# Reading an antibody interface with a Streptomyces protein

The target, a putative DNA-binding protein from Streptomyces: MYVQIAEHIADQIRAGSLPVGARLASEPDLAAHYGVGINTLRRAIRELRERGVADTVPAKGTYVIAMPESSTGG

The starting antibody Fv: VH: EVQLVESGGGLVQPGGSLRLSCAASGFTVSDYIMHWVRQAPGKGLEWVAYIYPSRGYSSYADSVKGRFTISADTSKNTAYLQMNSLRAEDTAVYYCARFDYSSDTDELTAYWGQGTLVTVSS VL: DIQMTQSPSSLSASVGDRVTITCRASQSIDDELAWYQQKPGKAPKLLIYSASSLQSGVPSRFSGSGSGTDFTLTISSLQPEDFATYYCQQDYSLRLTFGQGTKVEIK

The predicted pose of the binder on its target:
């Protein structure tokens, strides 16, 4: 579940609807959007951070910081 | 006390290069997002670039991408803007800036340097 | 990038007048909007953050309002020291953008 959410967000970044520098919606809002619990959503965001695609800036939010690698055909 | 001091501005011909410095005191540059903002004479403020040195990422305004490089040197507590292939429209006062949010109060604090003038002219 | 459209570009007013400046974002930026004052030869000075929060040390005649896309800076009773240029700025994105500025001239 969380891997699919992370890849969906990455696809939005590749498509340009979430450009580099953009702020992601809050974790509660994203969890509601995907219909998952907050912990599943947090794991998806952690995946993006581990890939170097997103970063959480203290007191400000989570941001797109780089273009994700091309999809591997998933 | 947080202070930012820009230097390195001057007169340069089109196609030339300059490196601007933003010497910081009162904080560690690598721990914060540092910005360059410029202002052409008689014009408005234009964001140029940011860098988050400890996190290893940066971004550029489209007007300068490919020509300007933002960097930081932790040992000198200084951010830099390397400007290559300069054009007349790059003529501006260049400010460095840092914007902080308090986790306790959500209060924003803005720190700006005094600015350094870059003139690109034949 | 998020475009910030500020109006008017300039205005003239008398001491004591109420002055209103507007700023519109090209997309919702929630309340992530700041207002700056800039006097000639000086760096910008933060007046308002988070759309409506007054920075410490800024006179109470300054106020901000709005959320989403439409924002307003109001000076309730213009003073001679308020002659300056004012900028809105979004920080919703790490790629900051500014309005084009409003020059306030004292008659």
């Amino acid at each position: 579940m969380y891997v699919q959410i992370a890849e969906h967000i990455a696809d939005q970044i590749r498509a340009g609807s979430l450009p580099v520098g953009a702020r992601l919606a809050s974790e509660p809002d994203l969890a509601a959007h995907y219909g998952v619990g907050i912990n599943t959503l947090r794991r998806a965001i952690r995946e993006l951070r581990e890939r170097g695609v997103a970063d959480t800036v203290p007191a400000k939010g989570t941001y797109v910081i780089a273009m994700p690698e091309s999809s591997t055909g998933g | 006390e947080v202070q930012l001091v820009e230097s390195g501005g001057g007169l340069v011909q089109p196609g030339g290069s300059l490196r601007l410095s933003c010497a910081a005191s009162g904080f560690t540059v690598s721990d914060y997002i540092m910005h360059w903002v410029r202002q052409a004479p008689g014009k408005g403020l234009e964001w140029v670039a940011y860098i988050y040195p400890s996190r290893g990422y940066s971004s550029y305004a489209d007007s300068v991408k490919g020509r300007f490089t933002i960097s930081a040197d932790t040992s000198k507590n200084t951010a830099y803007l390397q400007m290559n292939s300069l054009r007349a429209e790059d003529t501006a006062v260049y400010y460095c800036a840092r914007f902080d949010y308090s986790s306790d109060t959500d209060e924003l604090t803005a720190y700006w340097g005094q600015g350094t003038l870059v003139t690109v002219s034949s | 990038d998020i475009q910030m459209t500020q109006s008017p570009s300039s205005l003239s007013a008398s001491v004591g007048d109420r002055v209103t400046i507007t700023c519109r974002a090209s997309q919702s930026i929630d309340d992530e909007l700041a207002w700056y004052q800039q006097k000639p030869g000086k760096a910008p000075k933060l007046l308002i953050y988070s759309a409506s929060s007054l920075q410490s040390g800024v006179p109470s005649r300054f106020s901000g309002s709005g959320s989403g896309t439409d924002f307003t800076l109001t000076i309730s009773s213009l003073q001679p020291e308020d002659f300056a240029t004012y900028y809105c700025q979004q920080d919703y994105s790490l790629r900051l953008t500014f309005g084009q500025g409003t020059k306030v001239e004292i008659k």

The site combines target loop residues G21, A22, R23 and I65 with strand residues D55, V57, K60 and Y63. VH faces the acidic D55, while VL lies along G21 and the basic R23; both approach K60. Binder residues are marked VH or VL, with numbering sequential along each chain.

All structures, and every gain, loss or tie, are computed estimates rather than measurements. Each variant is built on the best design so far, the incumbent, and compared with it.

## CDR-H3 and the VL loops

Neither VH D100 nor VH D104 keeps a lasting contact with the target. What does VH D100->T/D104->Y do?

Prediction: The variant ranks better and becomes the incumbent. The new residues make no lasting contact either. Two negative charges leave CDR-H3, but the contacts do not explain the gain.

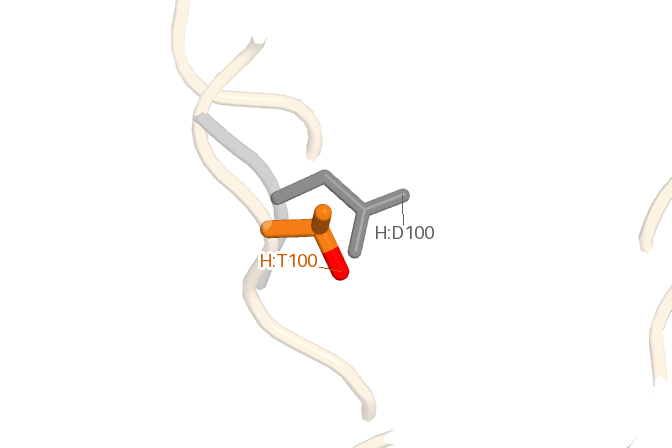
VH D100->T, with no target residue near enough to draw; close-ups show old side chains in gray, new ones in orange and target residues in blue. Each close-up shows one of several predicted models, with close polar atoms joined by dashes; only those that persist from model to model count as bonds in the text.

VL D30 forms a salt bridge with target R23, and VL S93 hydrogen-bonds to the backbone of target G21. How does VL D30->S/S93->D fare?

Prediction: It ranks about level, and the incumbent stays. VL S30 loses the bridge, while VL D93 rests against target G21 and A22 and bonds to the R23 backbone. Loss and gain may cancel.

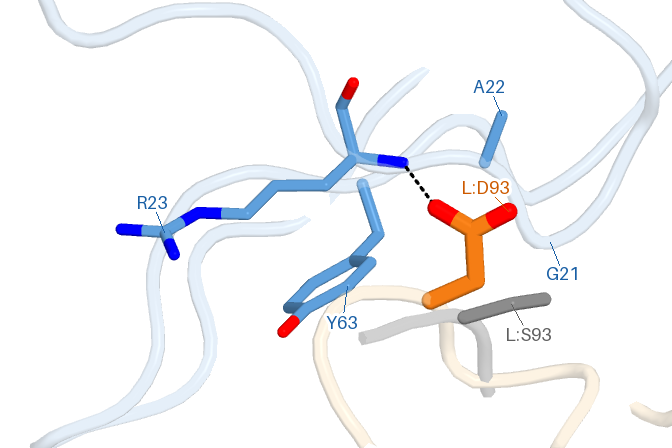
VL S93->D beside target G21, A22, R23 and Y63.

VH S102 grazes target A59. VL L94 shares a backbone hydrogen bond with target G21 and leans on target Y63. What follows from VH S102->G/VL L94->A?

Prediction: The variant ranks far worse, with no reliable placement on the target. Alanine may leave a hydrophobic gap and glycine may loosen CDR-H3, but their effects cannot be separated.

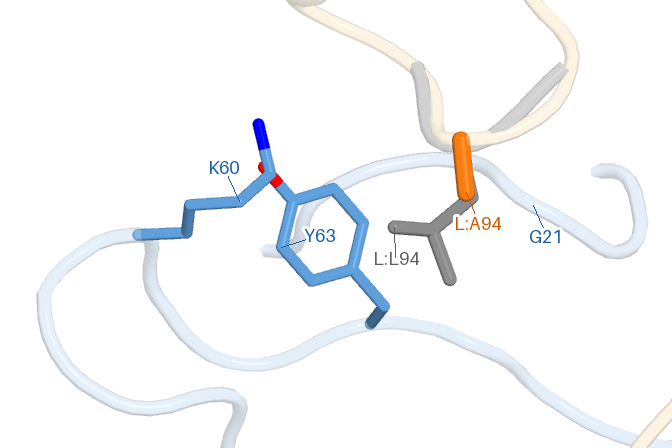
VL L94->A, overlaid on the earlier design's pose, with target G21, K60 and Y63.

What about VL L94->I alone, which offers target G21 and Y63 an isomer of the original leucine?

Prediction: Computed binding is much weaker, and the pose is again uncertain. Isoleucine matches leucine in size and greasiness but branches closer to the backbone, so shape probably matters here.

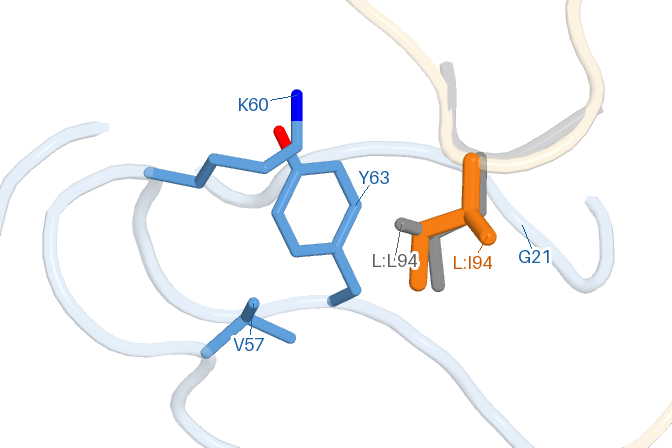
VL L94->I, overlaid on the earlier design's pose, with target G21, V57, K60 and Y63.

## The VH side of the site

VH I33 sits against target V57, while VH D106 has no regular partner on the target. Where does VH I33->L/D106->G land?

Prediction: It comes out ahead, and both swaps carry forward. Neither new residue holds a stable contact, so the contacts offer no reason for the gain, and neither swap can claim it alone.

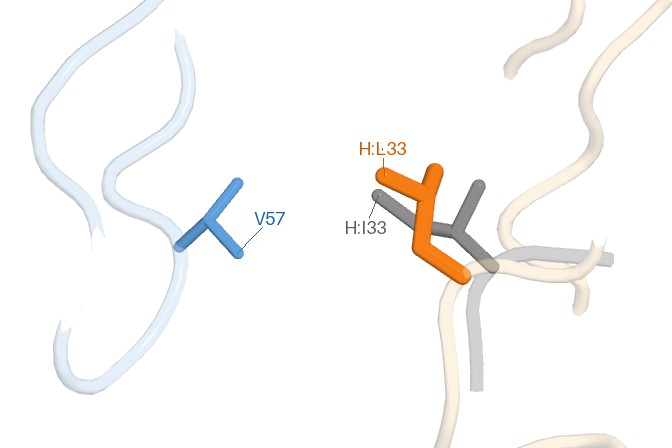
VH I33->L near target V57.

VH Y50 only brushes target V20 and G21. What happens with VH Y50->P?

Prediction: This variant falls far behind. Proline makes no lasting contact, and VH R55 loses its bond to the target T56 backbone. VH Y101 shifts from target A59 to K60, which also gains salt bridges from VL E32 and VL D91. Proline may distort the base of CDR-H2 at a cost those bridges cannot repay.

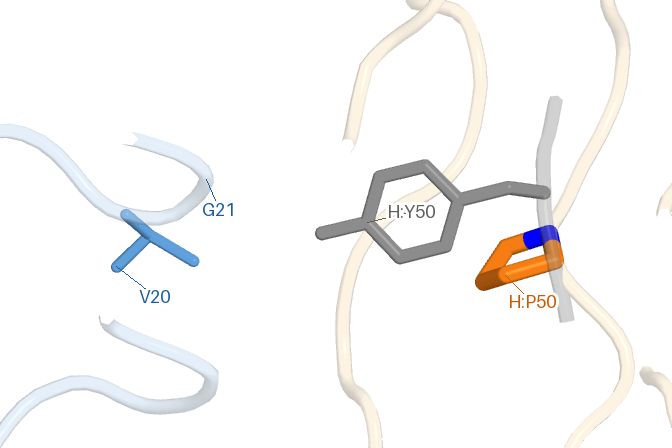
VH Y50->P near target V20 and G21.

VH Y57 hydrogen-bonds to target D55 and lies against both it and target I65. VL D91 has a backbone hydrogen bond with target K60. What comes of VH Y57->R/VL D91->P?

Prediction: The pair ranks much worse and yields no trustworthy pose. Losing the aromatic ring, constraining CDR-L3 with proline, or both could be responsible.

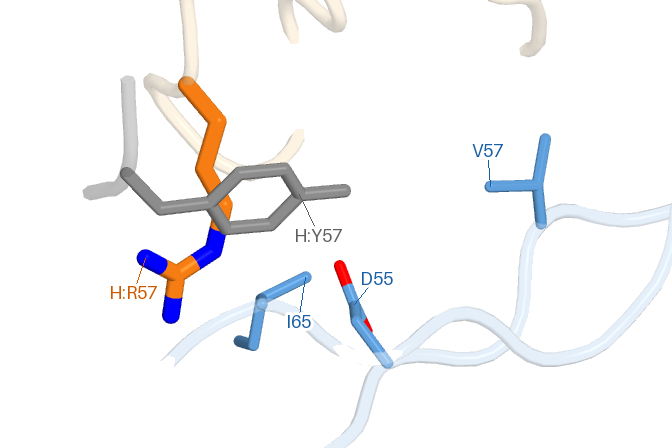
VH Y57->R with target D55, V57 and I65.

VH Y52 makes glancing contact with target D55, V57 and P58. How does VH Y52->K compare?

Prediction: Modelled binding is stronger, making this the new incumbent. VH K52 forms a salt bridge with target D55. VH R55 trades its bond to the target backbone at T56 for bonds at R49 and A54, and VH Y101 moves from target A59 to K60. The likely benefit is a complementary charge where a ring was only loosely engaged.

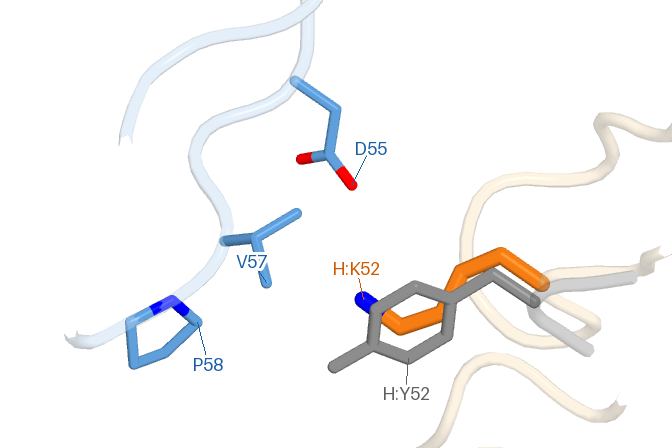
VH Y52->K with target D55, V57 and P58.

## CDR-L3 and its VH neighbours

VL Y92 lies against target R23, and VL L94 now nestles against target G21 and Y63. What is the effect of VL Y92->I/L94->V?

Prediction: It ranks far below the incumbent. VL V94 keeps leucine's contacts, including the backbone bond, and VL R95 gains contact with target G21. VL I92, however, only skims target R23 and its surroundings. Losing a flat ring against arginine may be costly, though valine could contribute too.

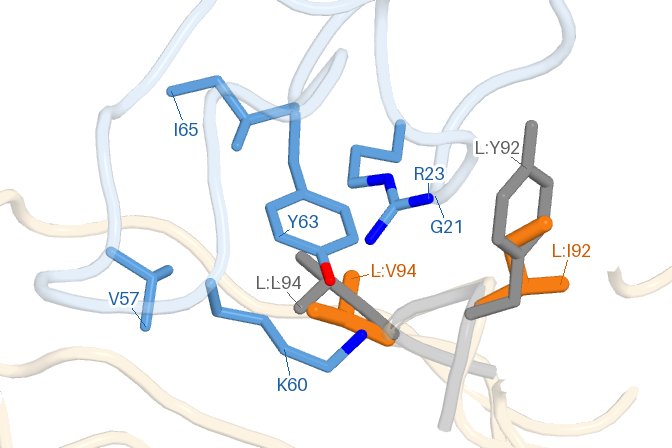
VL Y92->I/L94->V with target G21, R23, K60 and Y63.

VH R55 forms a salt bridge with target D55 and bonds to the target backbone. VL D91 by now has a salt bridge with target K60. What does VH R55->V/VL D91->Y bring?

Prediction: Expected binding is far weaker. VH V55 scarcely reaches target D55 and I65, VL Y91 keeps only the backbone bond with target K60, and VL L94 no longer presses on target G21. Removing charge pairs on both sides of the site plausibly explains the drop.

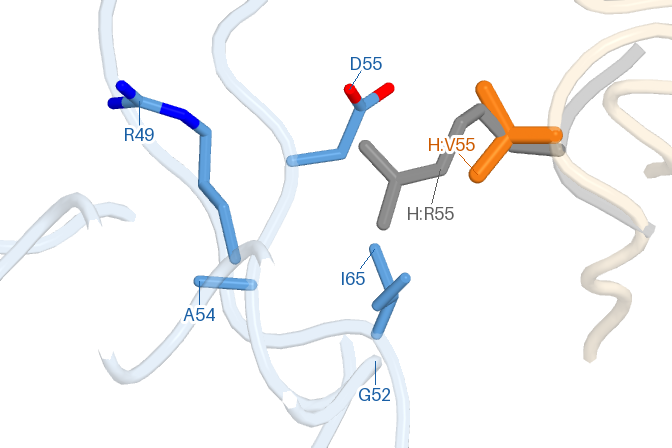
VH R55->V with target R49, A54, D55 and I65.

VH Y101 rests on target K60, and VL L94 on target G21 and Y63. What if both grow, in VH Y101->W/VL L94->Y?

Prediction: The variant comes out far behind, without a dependable pose. Crowding at either position is a possible cause.

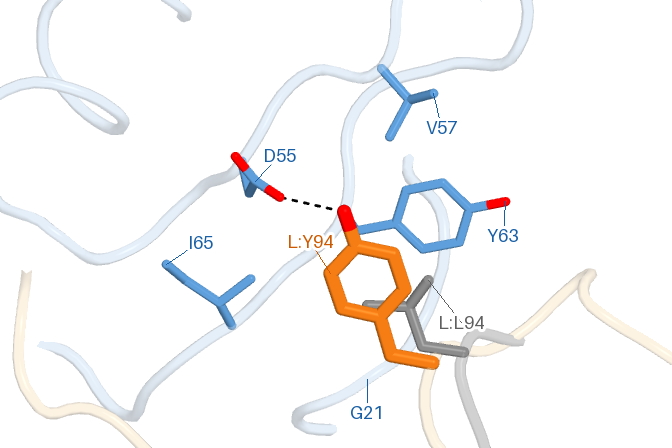
VL L94->Y with target G21, V57, Y63 and I65.

Suppose polar side chains replace the ring at target R23 and the leucine at target G21 and Y63. How does VL Y92->N/L94->H do?

Prediction: It ranks much worse. New backbone hydrogen bonds link VL N92 to target R23 and VL D91 to target Y63. VL H94 still meets target Y63 and bonds to target G21, but loses its snug fit against that glycine. The added bonds apparently cannot replace the lost packing.

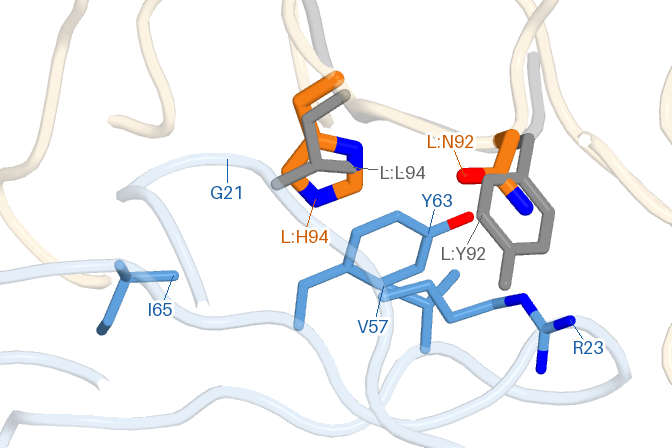
VL Y92->N/L94->H with target G21, R23, V57 and Y63.

Two tyrosines cover basic residues, VH Y101 at target K60 and VL Y92 at target R23. Where does VH Y101->I/VL Y92->G rank?

Prediction: It trails the incumbent by a wide margin. VH I101 still meets target K60 and adds A59, whereas VL G92 hardly reaches target R23 and Y63. Suspicion again falls on the loss of VL Y92, although that change is not isolated.

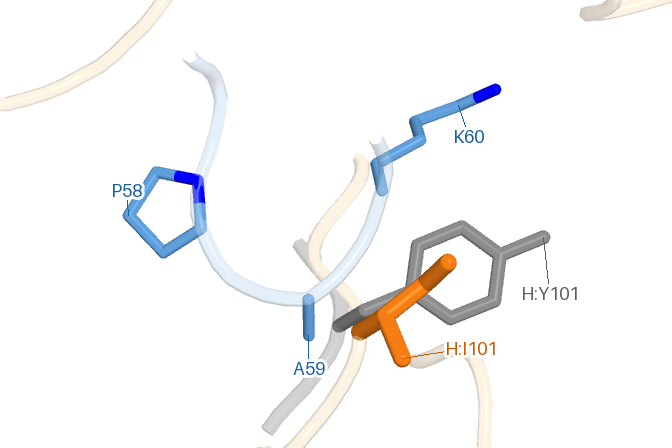
VH Y101->I with target P58, A59 and K60.

VH Y57 gives target D55 a hydrogen bond and covers target I65, while VL L94 fits against target G21 and Y63. What results from VH Y57->F/VL L94->F?

Prediction: Computed binding weakens sharply, and no pose is convincing. Phenylalanine lacks tyrosine's hydroxyl and is bulkier than leucine; either difference might matter.

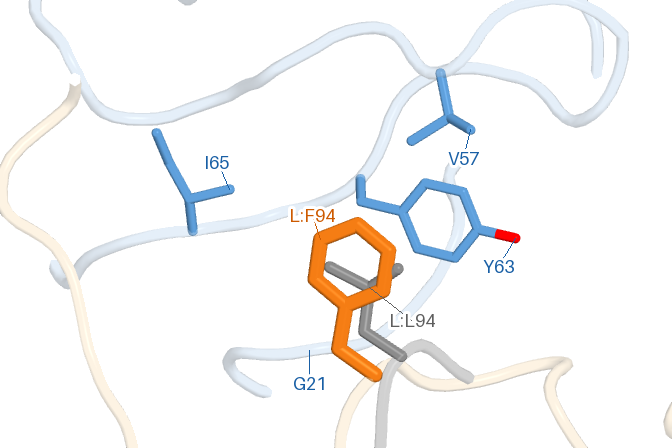
VL L94->F with target G21, V57, Y63 and I65.

VL R95 only just reaches target V20, and VH Y57 still engages target D55 and I65. What does VH Y57->L/VL R95->T do?

Prediction: The variant ranks far worse, its placement unresolved. Leucine supplies neither ring nor hydroxyl, a plausible cause, though the VL swap may share the blame.

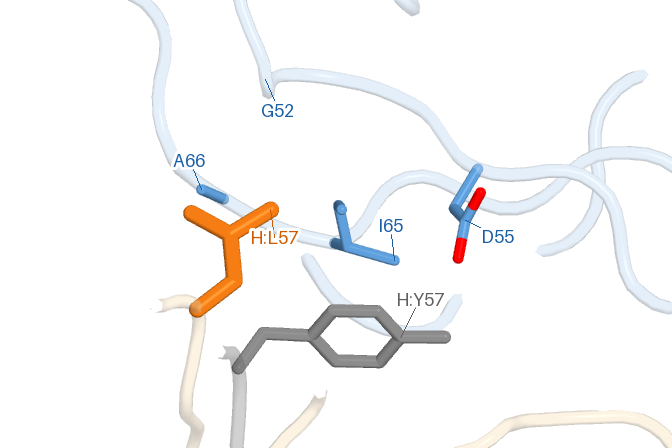
VH Y57->L with target G52, D55, I65 and A66.

## The whole interface

The best design carries VH I33->L/Y52->K/D100->T/D104->Y/D106->G, with VL unchanged. It ranks far better than the start, and its interface is predicted with confidence.

Its sequence: VH: EVQLVESGGGLVQPGGSLRLSCAASGFTVSDYLMHWVRQAPGKGLEWVAYIKPSRGYSSYADSVKGRFTISADTSKNTAYLQMNSLRAEDTAVYYCARFTYSSYTGELTAYWGQGTLVTVSS VL: DIQMTQSPSSLSASVGDRVTITCRASQSIDDELAWYQQKPGKAPKLLIYSASSLQSGVPSRFSGSGSGTDFTLTISSLQPEDFATYYCQQDYSLRLTFGQGTKVEIK

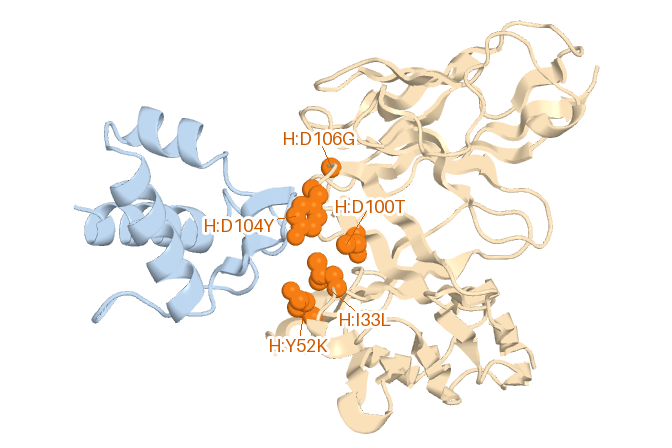
The final complex, with the target pale blue, the binder pale orange and side chains that differ from the start as orange spheres.

What does this target want from a binder? The predictions favor matching charge on each side of the site. Target D55 takes the basic VH K52 and VH R55, plus a hydrogen bond from VH Y57. Target R23 and K60 take acids, VL E32 at both and VL D91 at K60, with the aromatic VL Y92 and VH Y101 alongside. VL D30 also pairs with target R23, but appears replaceable when VL S93 becomes aspartate.

At target G21 and Y63, the predictions favor leucine at VL 94, where even isoleucine ranks far worse. They argue against proline at VH 50. They also discourage replacing VH R55, VH Y57, VH Y101, VL D91 or VL Y92, though that evidence comes only from paired swaps. Removing CDR-H3 aspartates that lack target partners accompanies two of the gains, for reasons the contacts leave open.